Engineer: The target is a DUF1697 domain-containing protein from Bacillota: MKIKKITSDRNEIAIVKSSGHRESENFDMEDKRRKYAVLFRGINAGGKNIVKMNDLKQFLLGLELQNVQTYIQSGNAVLESDLDETALQDKIHDGFIGRFGFESGVIIRNIEEMRALIGQLPFTRDEIAAAEAADSQVEHLYVYFLDSPPEQIRIDLICEGDDGPDRLSAGKRELYLLCHQSVRKSKLAVRMSKTFDMATGRNWKSVCKLYQMMAGIPVSCTV

The starting minibinder is: MSDREEFRLIISAIKSPKLKENFTKILIKLAGKSQRELSEMLSIAARIVRGDEEARKELIEFIRKYRAKGILDEEDMETLLELFLKNQ

Folding the sequences together gives this model.
């Protein structure tokens, strides 16, 4: 038997097989059920594409997705499914269009991907502190989720000729942005939005909260 | 040559900071539409910088095509003509 509890260090409780069936007959739902973060692109933005969070939750439950929790108006959810990423993405994307009447890009991440991207933050504490000191009134740290690894040439284009203090760095399927002022005034953010127009951006606090909801434990994302 | 190597080659050949910035904005615009269009522009421009006269004809066709699609505006065309096709 496998224990479905998420253990932070990938510990699995070894279970002695009693008959050569390693719970294969009885584990189909629990072994295949995975926790996902789901991020919708461009809902509730600028008074357009209005989706109430309770309606979003009921929509996801209506797709027979389990343990659905939504988080803030930008359109984030944590849920469980035995579908793989591609199948889950297609199901949610097509269902969303049918329910709400407009298209929204759908980003899917599993719990290990969320943990990895948080743990691989490419900025030092000193760099983040300098950004906060420059303007204490705004968010400084953002993750832009992508469907595929970013091409390095695109990052080169974004950074060409920029002498400012803001920083852009690639993750596996995301971009990290550190801004010294409002993200709306960042030259790197403006260029990035034109170069990766389908990217789904979230501030660091939201990213950490989503992972915390998935893991059921506090996460040290404070800088 | 990779896209990154082509980009560096082209940028190093541009003397005007203004034209360099304008060309980079064209590349950003193309990248936002498609990786294929970005790579095509880089290949054509890098070949022109290296003295390939056939690439000049390809640039003219590229400009016409993406002007017709509304991707390149008149300023973009003027930038490309000045950088790569001046007096052609």
């Amino acid at each position: 038997m496998k224990i479905k509890k998420i253990t932070s260090d990938r510990n699995e409780i070894a279970i002695v097989k009693s008959s050569g069936h390693r719970e294969s007959e009885n584990f189909d739902m629990e072994d295949k059920r995975r926790k996902y973060a789901v991020l919708f692109r461009g809902i509730n933005a600028g008074g357009k594409n209005i989706v109430k969070m309770n309606d979003l939750k009921q929509f996801l439950l209506g797709l027979e997705l389990q343990n659905v929790q939504t988080y803030i108006q930008s359109g984030n959810a944590v849920l469980e499914s035995d579908l793989d990423e591609t199948a889950l993405q297609d199901k949610i994307h097509d269902g969303f269009i049918g329910r709400f009447g407009f298209e929204s890009g759908v980003i899917i991440r599993n719990i290990e991907e969320m943990r990895a991207l948080i743990g691989q933050l490419p900025f030092t504490r000193d760099e983040i502190a300098a950004a906060e000191a420059a303007d204490s009134q705004v968010e400084h740290l953002y993750v832009y989720f992508l469907d595929s690894p970013p091409e390095q040439i695109r990052i080169d284009l974004i950074c060409e000729g920029d002498d400012g203090p803001d920083r852009l760095s690639a993750g596996k399927r995301e971009l990290y942005l550190l801004c010294h002022q409002s993200v709306r005034k960042s030259k790197l953010a403006v260029r990035m939005s034109k170069t990766f127009d389908m990217a789904t951006g979230r501030n660091w606090k939201s990213v950490c909260k989503l992972y915390q909801m998935m893991a059921g434990i506090p996460v040290s994302c404070t800088v | 040559m990779s896209d990154r190597e082509e980009f560096r080659l082209i940028i190093s050949a541009i003397k005007s900071p203004k034209l360099k910035e304008n060309f980079t904005k064209i590349l950003i615009k193309l990248a936002g539409k498609s990786q294929r269009e970005l790579s095509e522009m880089l290949s054509i421009a890098a070949r022109i910088v290296r003295g390939d006269e056939e690439a000049r004809k390809e640039l003219i066709e590229f400009i016409r095509k993406y002007r017709a699609k509304g991707i390149l505006d008149e300023e973009d065309m003027e930038t490309l003509l000045e950088l790569f096709l001046k007096n052609q």

All structures and outcomes here are computed predictions, with no experimental confirmation.

A colleague asks whether the binder's Ile28Tyr variant binds more poorly or more strongly than the starting sequence. What is your opinion?

Analyst: It is predicted to bind far more poorly. Ile28, in binder helix 2, rests against the target's Leu157, Arg191 and Lys194. With tyrosine there, the binder has no reliable placement, perhaps because the ring is too large for that space.

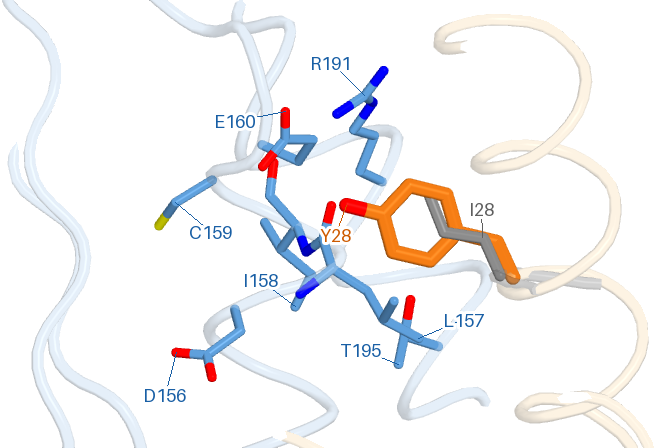
Ile28Tyr overlaid on the parent's pose, with the old side chain gray, the new one orange and target residues, including Leu157, Glu160 and Arg191, blue. Here and below, any dashes link polar atoms that lie close in one sampled model; the discussion ignores those that don't recur across predictions.

Engineer: How would you characterise the impact of Leu27Val on the bound state?

Analyst: The modelled bound state is greatly destabilised. Leu27, also in helix 2, lies against target Leu157, while the valine design has no dependable binding position. The shorter side chain may fall short of that hydrophobic partner, and valine also suits helices less well.

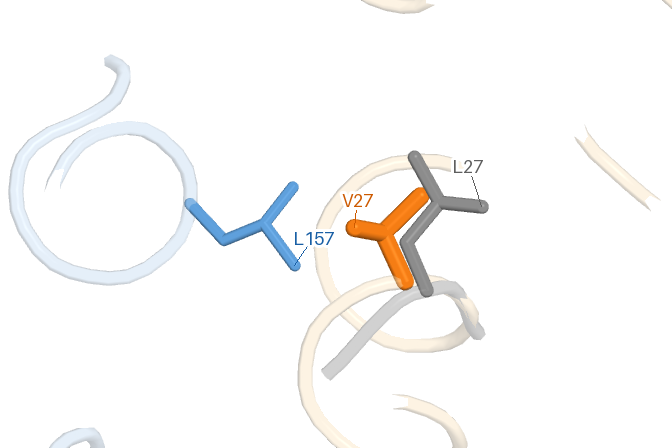
Leu27Val overlaid on the parent's pose, with target Leu157.

Engineer: Is Asp3Glu expected to increase affinity for the target?

Analyst: No, little change is expected, so the parent sequence stays. Asp3, in helix 1, leans on target Ile153, which glutamate only grazes. The mutation keeps the charge, and an acidic side chain probably gains little from that nonpolar neighbour at either length.

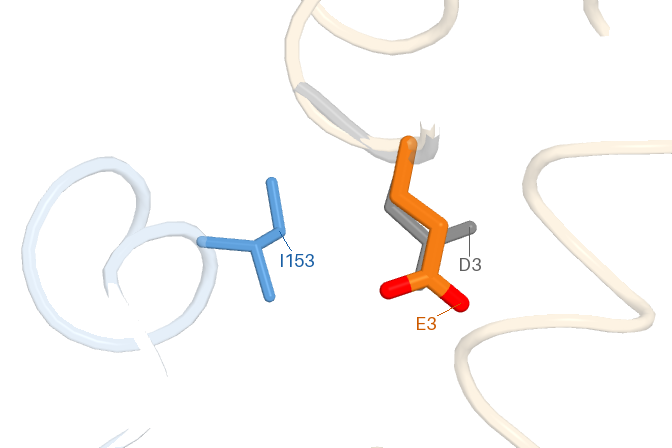
Asp3Glu with target Ile153.

Engineer: Assess whether Gln35Ser is likely to gain or lose affinity.

Analyst: A gain is predicted, and this design becomes the parent sequence. Gln35, in helix 3, touches target Glu151 and hydrogen bonds to target Arg154. Serine hydrogen bonds to both, which suggests that a compact hydroxyl fits these charged neighbours better than the longer amide.

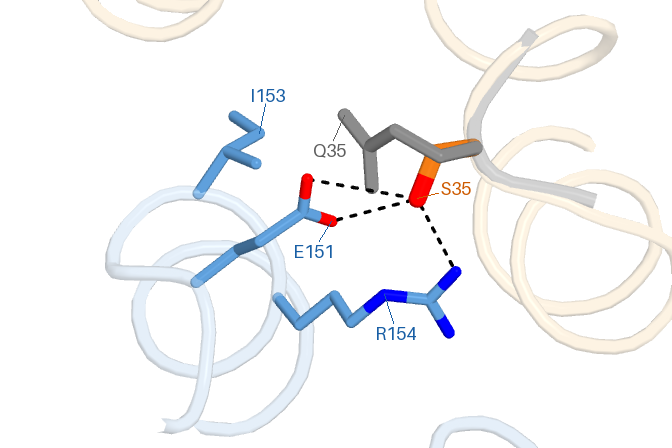
Gln35Ser with target Glu151, Ile153 and Arg154.

Engineer: Arg50Leu: keep or toss, binding-wise?

Analyst: Either, as predicted binding is about the same, and the parent sequence retains arginine. Neither side chain at this helix 3 position makes lasting contact with the target, which may be why losing the charge matters so little.

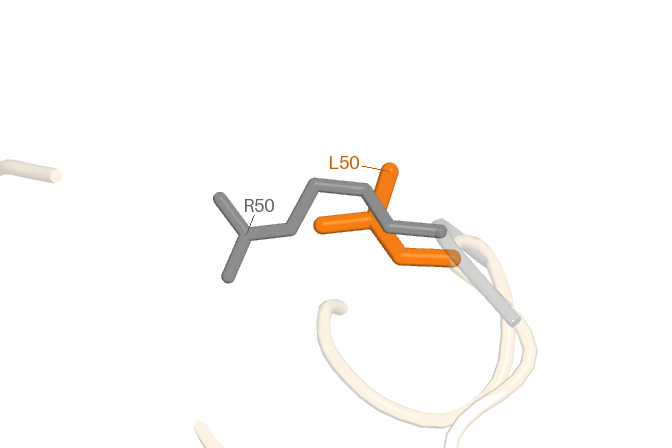
Arg50Leu, with no target residue close enough to draw.

Engineer: Is binding preserved in the Ile11Lys+Ala31Glu design?

Analyst: No, predicted binding is sharply reduced. In the parent, Ile11 of helix 1 just brushes target Glu160, and the backbone of Ala31 in helix 2 hydrogen bonds to target Arg154. The double mutant's placement is uncertain. Glutamate might crowd that close backbone approach, or lysine might disturb packing around helix 1, but their effects cannot be separated.

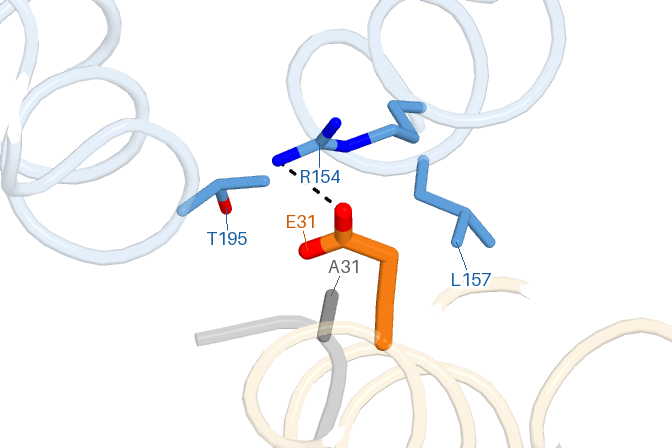
Ala31Glu with target Arg154, Leu157 and Thr195.

Engineer: My colleague wonders whether Asp3Trp binds more strongly or more poorly than the parent sequence. Your view?

Analyst: Far more poorly, according to the prediction. Where aspartate meets target Ile153, tryptophan leaves the binder without a convincing fit. Since glutamate is tolerated here, the likely trouble is the bulky ring or the loss of a negative charge, which generally stabilises the start of a helix.

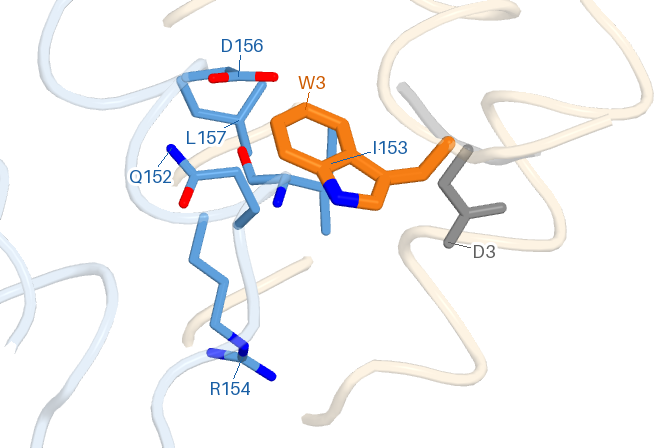
Asp3Trp overlaid on the parent's pose, with target residues including Gln152, Ile153 and Asp156.

Engineer: What does Leu42Trp do to the bound state?

Analyst: It is predicted to destabilise it severely. Leu42, in helix 3, sits against target Ile153, and no trustworthy arrangement emerges with tryptophan. Both side chains are hydrophobic, so size and shape are the probable problem.

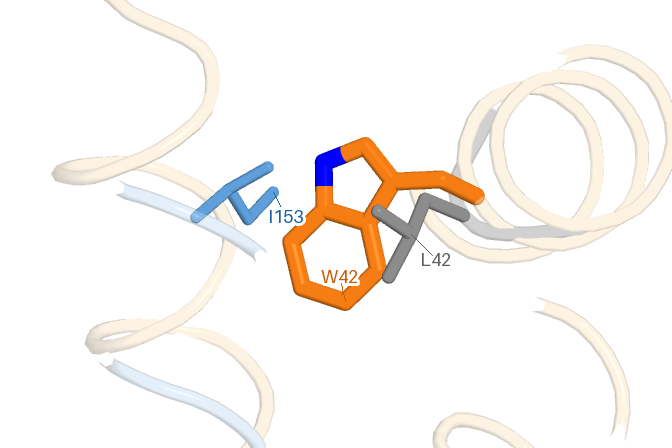
Leu42Trp with target Ile153.

Engineer: Should we expect Glu74Lys to increase affinity?

Analyst: Yes, an increase is expected, and it joins Gln35Ser in the parent sequence. Position 74, in helix 5, has no persistent contact with the target before or after the charge reversal, so the contacts do not explain the gain.

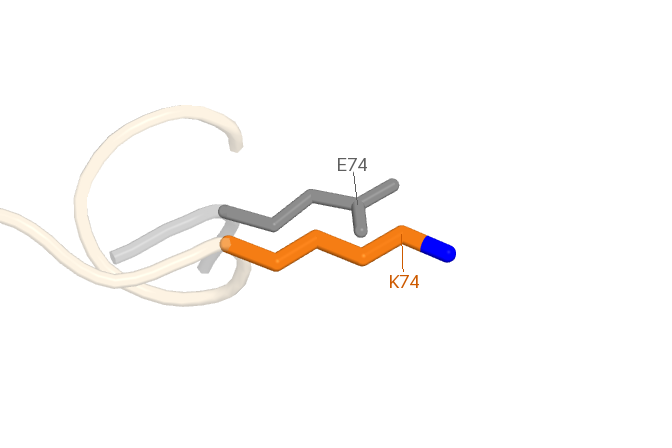
Glu74Lys, with no target residue near enough to show.

Engineer: Is Arg8Lys+Thr24Asp likely to gain or lose affinity?

Analyst: A large loss is predicted. Arg8, in helix 1, forms a salt bridge with target Glu160, and Thr24, in helix 2, rests on the same glutamate. The new design cannot be placed with confidence. Aspartate could repel Glu160, and lysine could bridge to it less well, though neither mutation is assessed alone.

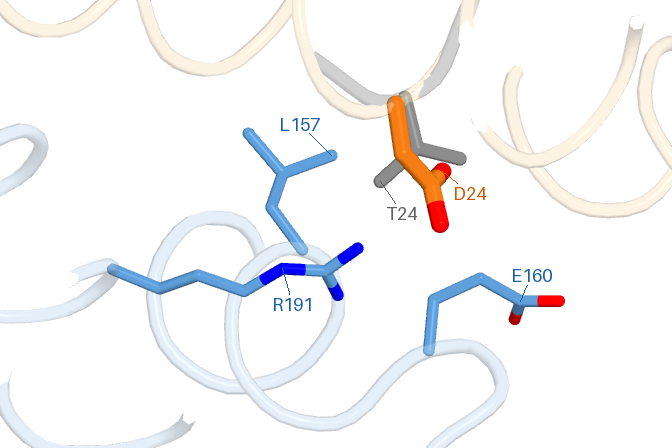
Thr24Asp overlaid on the parent's pose, with target Leu157, Glu160 and Arg191.

Engineer: Keep or toss Lys25Glu+Glu37Ile?

Analyst: Keep. Predicted binding improves, and both mutations enter the parent sequence. Lys25, in helix 2, has no stable partner on the target, whereas Glu25 forms salt bridges with target Arg191 and Lys194. Binder Ala31 also now packs against target Arg154. Position 37, in helix 3, has no regular target contact in either form. Charge pairing at position 25 is a plausible explanation, but the gain belongs to the two mutations together.

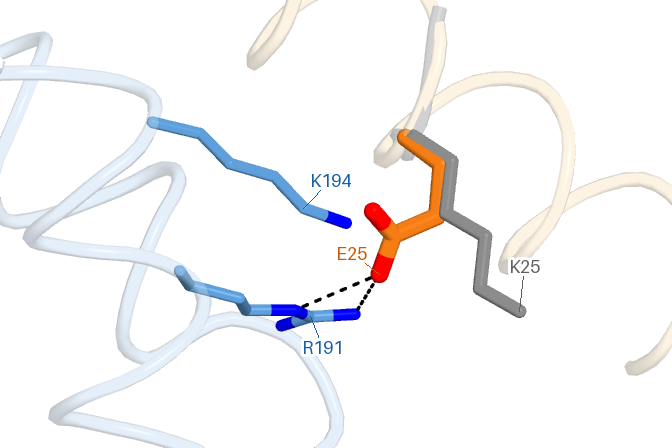
Lys25Glu with target Arg191 and Lys194.

Engineer: Does Leu38Pro preserve binding?

Analyst: No, computed binding falls steeply. Leu38, in helix 3, covers target Ile153 and Leu157, and proline holds on to neither. Binder Ser35 also loses its hydrogen bonds to target Glu151 and Arg154, and binder Ala31 loses its packing against that arginine. Proline lacks the backbone hydrogen that helical bonding needs, so a distorted helix could explain these wider losses.

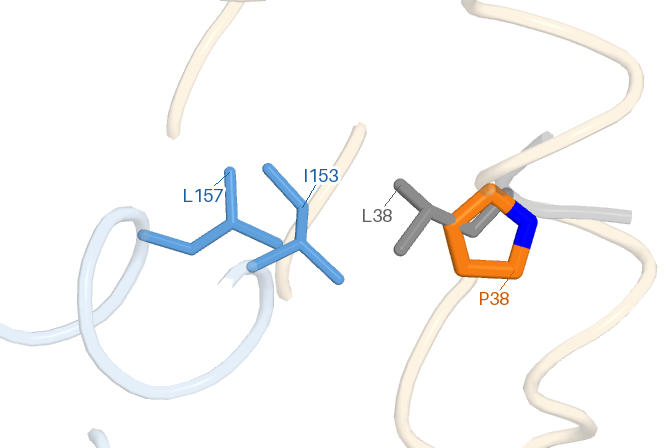
Leu38Pro with target Ile153 and Leu157.

Engineer: My colleague and I are debating whether Phe7Tyr weakens or strengthens binding. What do you think?

Analyst: It is predicted to weaken it, so phenylalanine stays. Phe7, in helix 1, nestles among target Ile153, Asp156, Leu157 and Glu160. Tyrosine adds a hydrogen bond to Glu160 but gives up the Asp156 contact. The new bond may not repay the altered packing and the cost of stripping water from a hydroxyl.

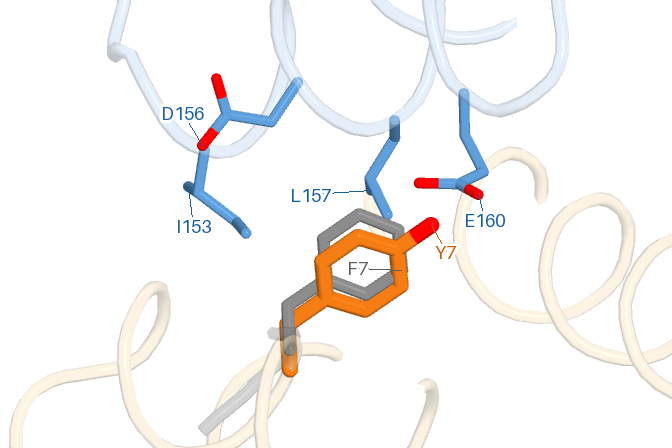
Phe7Tyr with target Ile153, Asp156, Leu157 and Glu160.

Engineer: How does Ser16Asp affect the bound state?

Analyst: The modelled bound state is essentially unaltered, and the parent sequence keeps serine. Neither residue in this binder loop engages the target consistently, so the added charge probably has little to act on.

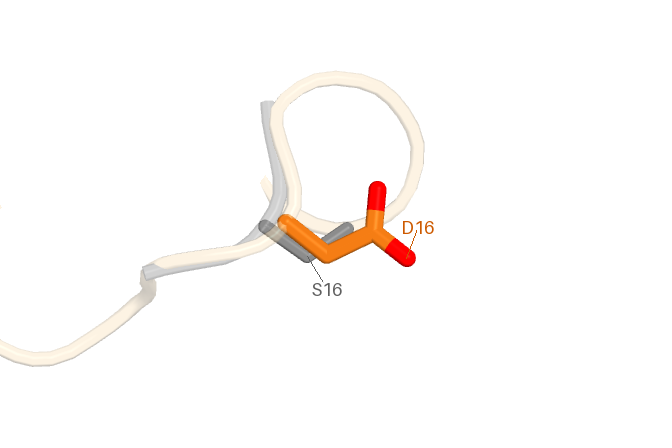
Ser16Asp, with no target residue within drawing range.

Engineer: Is Leu27Tyr expected to raise affinity?

Analyst: No, a large decrease is expected. Leucine's fit against target Leu157 gives way to an uncertain binding position. Both the smaller valine and the larger tyrosine fare badly, suggesting that this helix 2 site depends on leucine's particular size and shape.

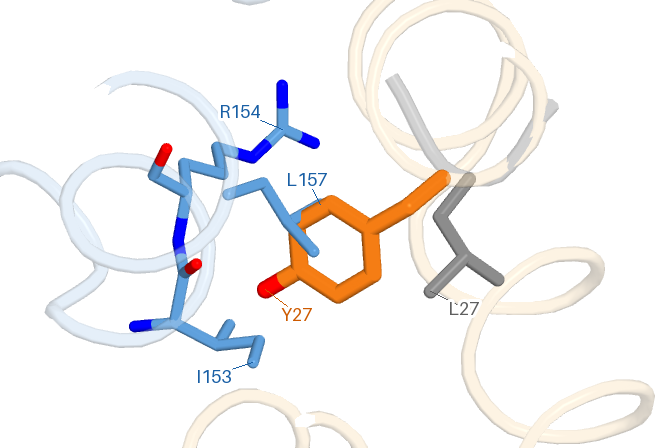
Leu27Tyr overlaid on the parent's pose, with target Ile153, Arg154 and Leu157.

Engineer: Which design ranks best overall?

Analyst: The one carrying Lys25Glu+Gln35Ser+Glu37Ile+Glu74Lys, which has a confidently modelled interface and is predicted to bind far better than the start: MSDREEFRLIISAIKSPKLKENFTEILIKLAGKSSRILSEMLSIAARIVRGDEEARKELIEFIRKYRAKGILDKEDMETLLELFLKNQ

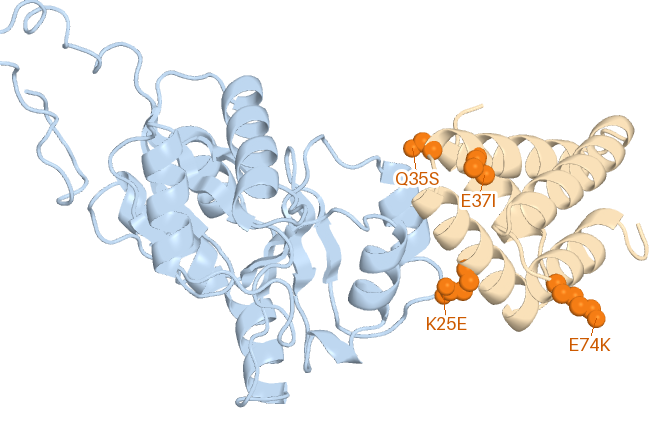
The final complex, with the target pale blue, the binder pale orange and side chains that differ from the start as orange spheres.

Engineer: What does this target want from a binder?

Analyst: The predictions favor closely fitted hydrophobic side chains around target Ile153 and Leu157, supplied by binder Phe7, Leu27, Ile28, Leu38 and Leu42. Around that patch, they favor complementary polar groups. Binder Arg4 and Arg8 pair with target Asp156 and Glu160 respectively, and binder Glu25, assessed only alongside Ile37, pairs with target Arg191 and Lys194. A small hydroxyl at binder position 35 suits target Glu151 and Arg154. The best design also keeps its Ala31 against target Arg154 and its Thr24 against target Glu160, while binder Lys74 is favored for reasons the contacts leave open.

The predictions argue against large aromatics at binder positions 3, 27, 28 and 42, valine at 27, a ring hydroxyl at 7 and proline at 38. They also disfavor Ile11Lys+Ala31Glu and Arg8Lys+Thr24Asp as pairs.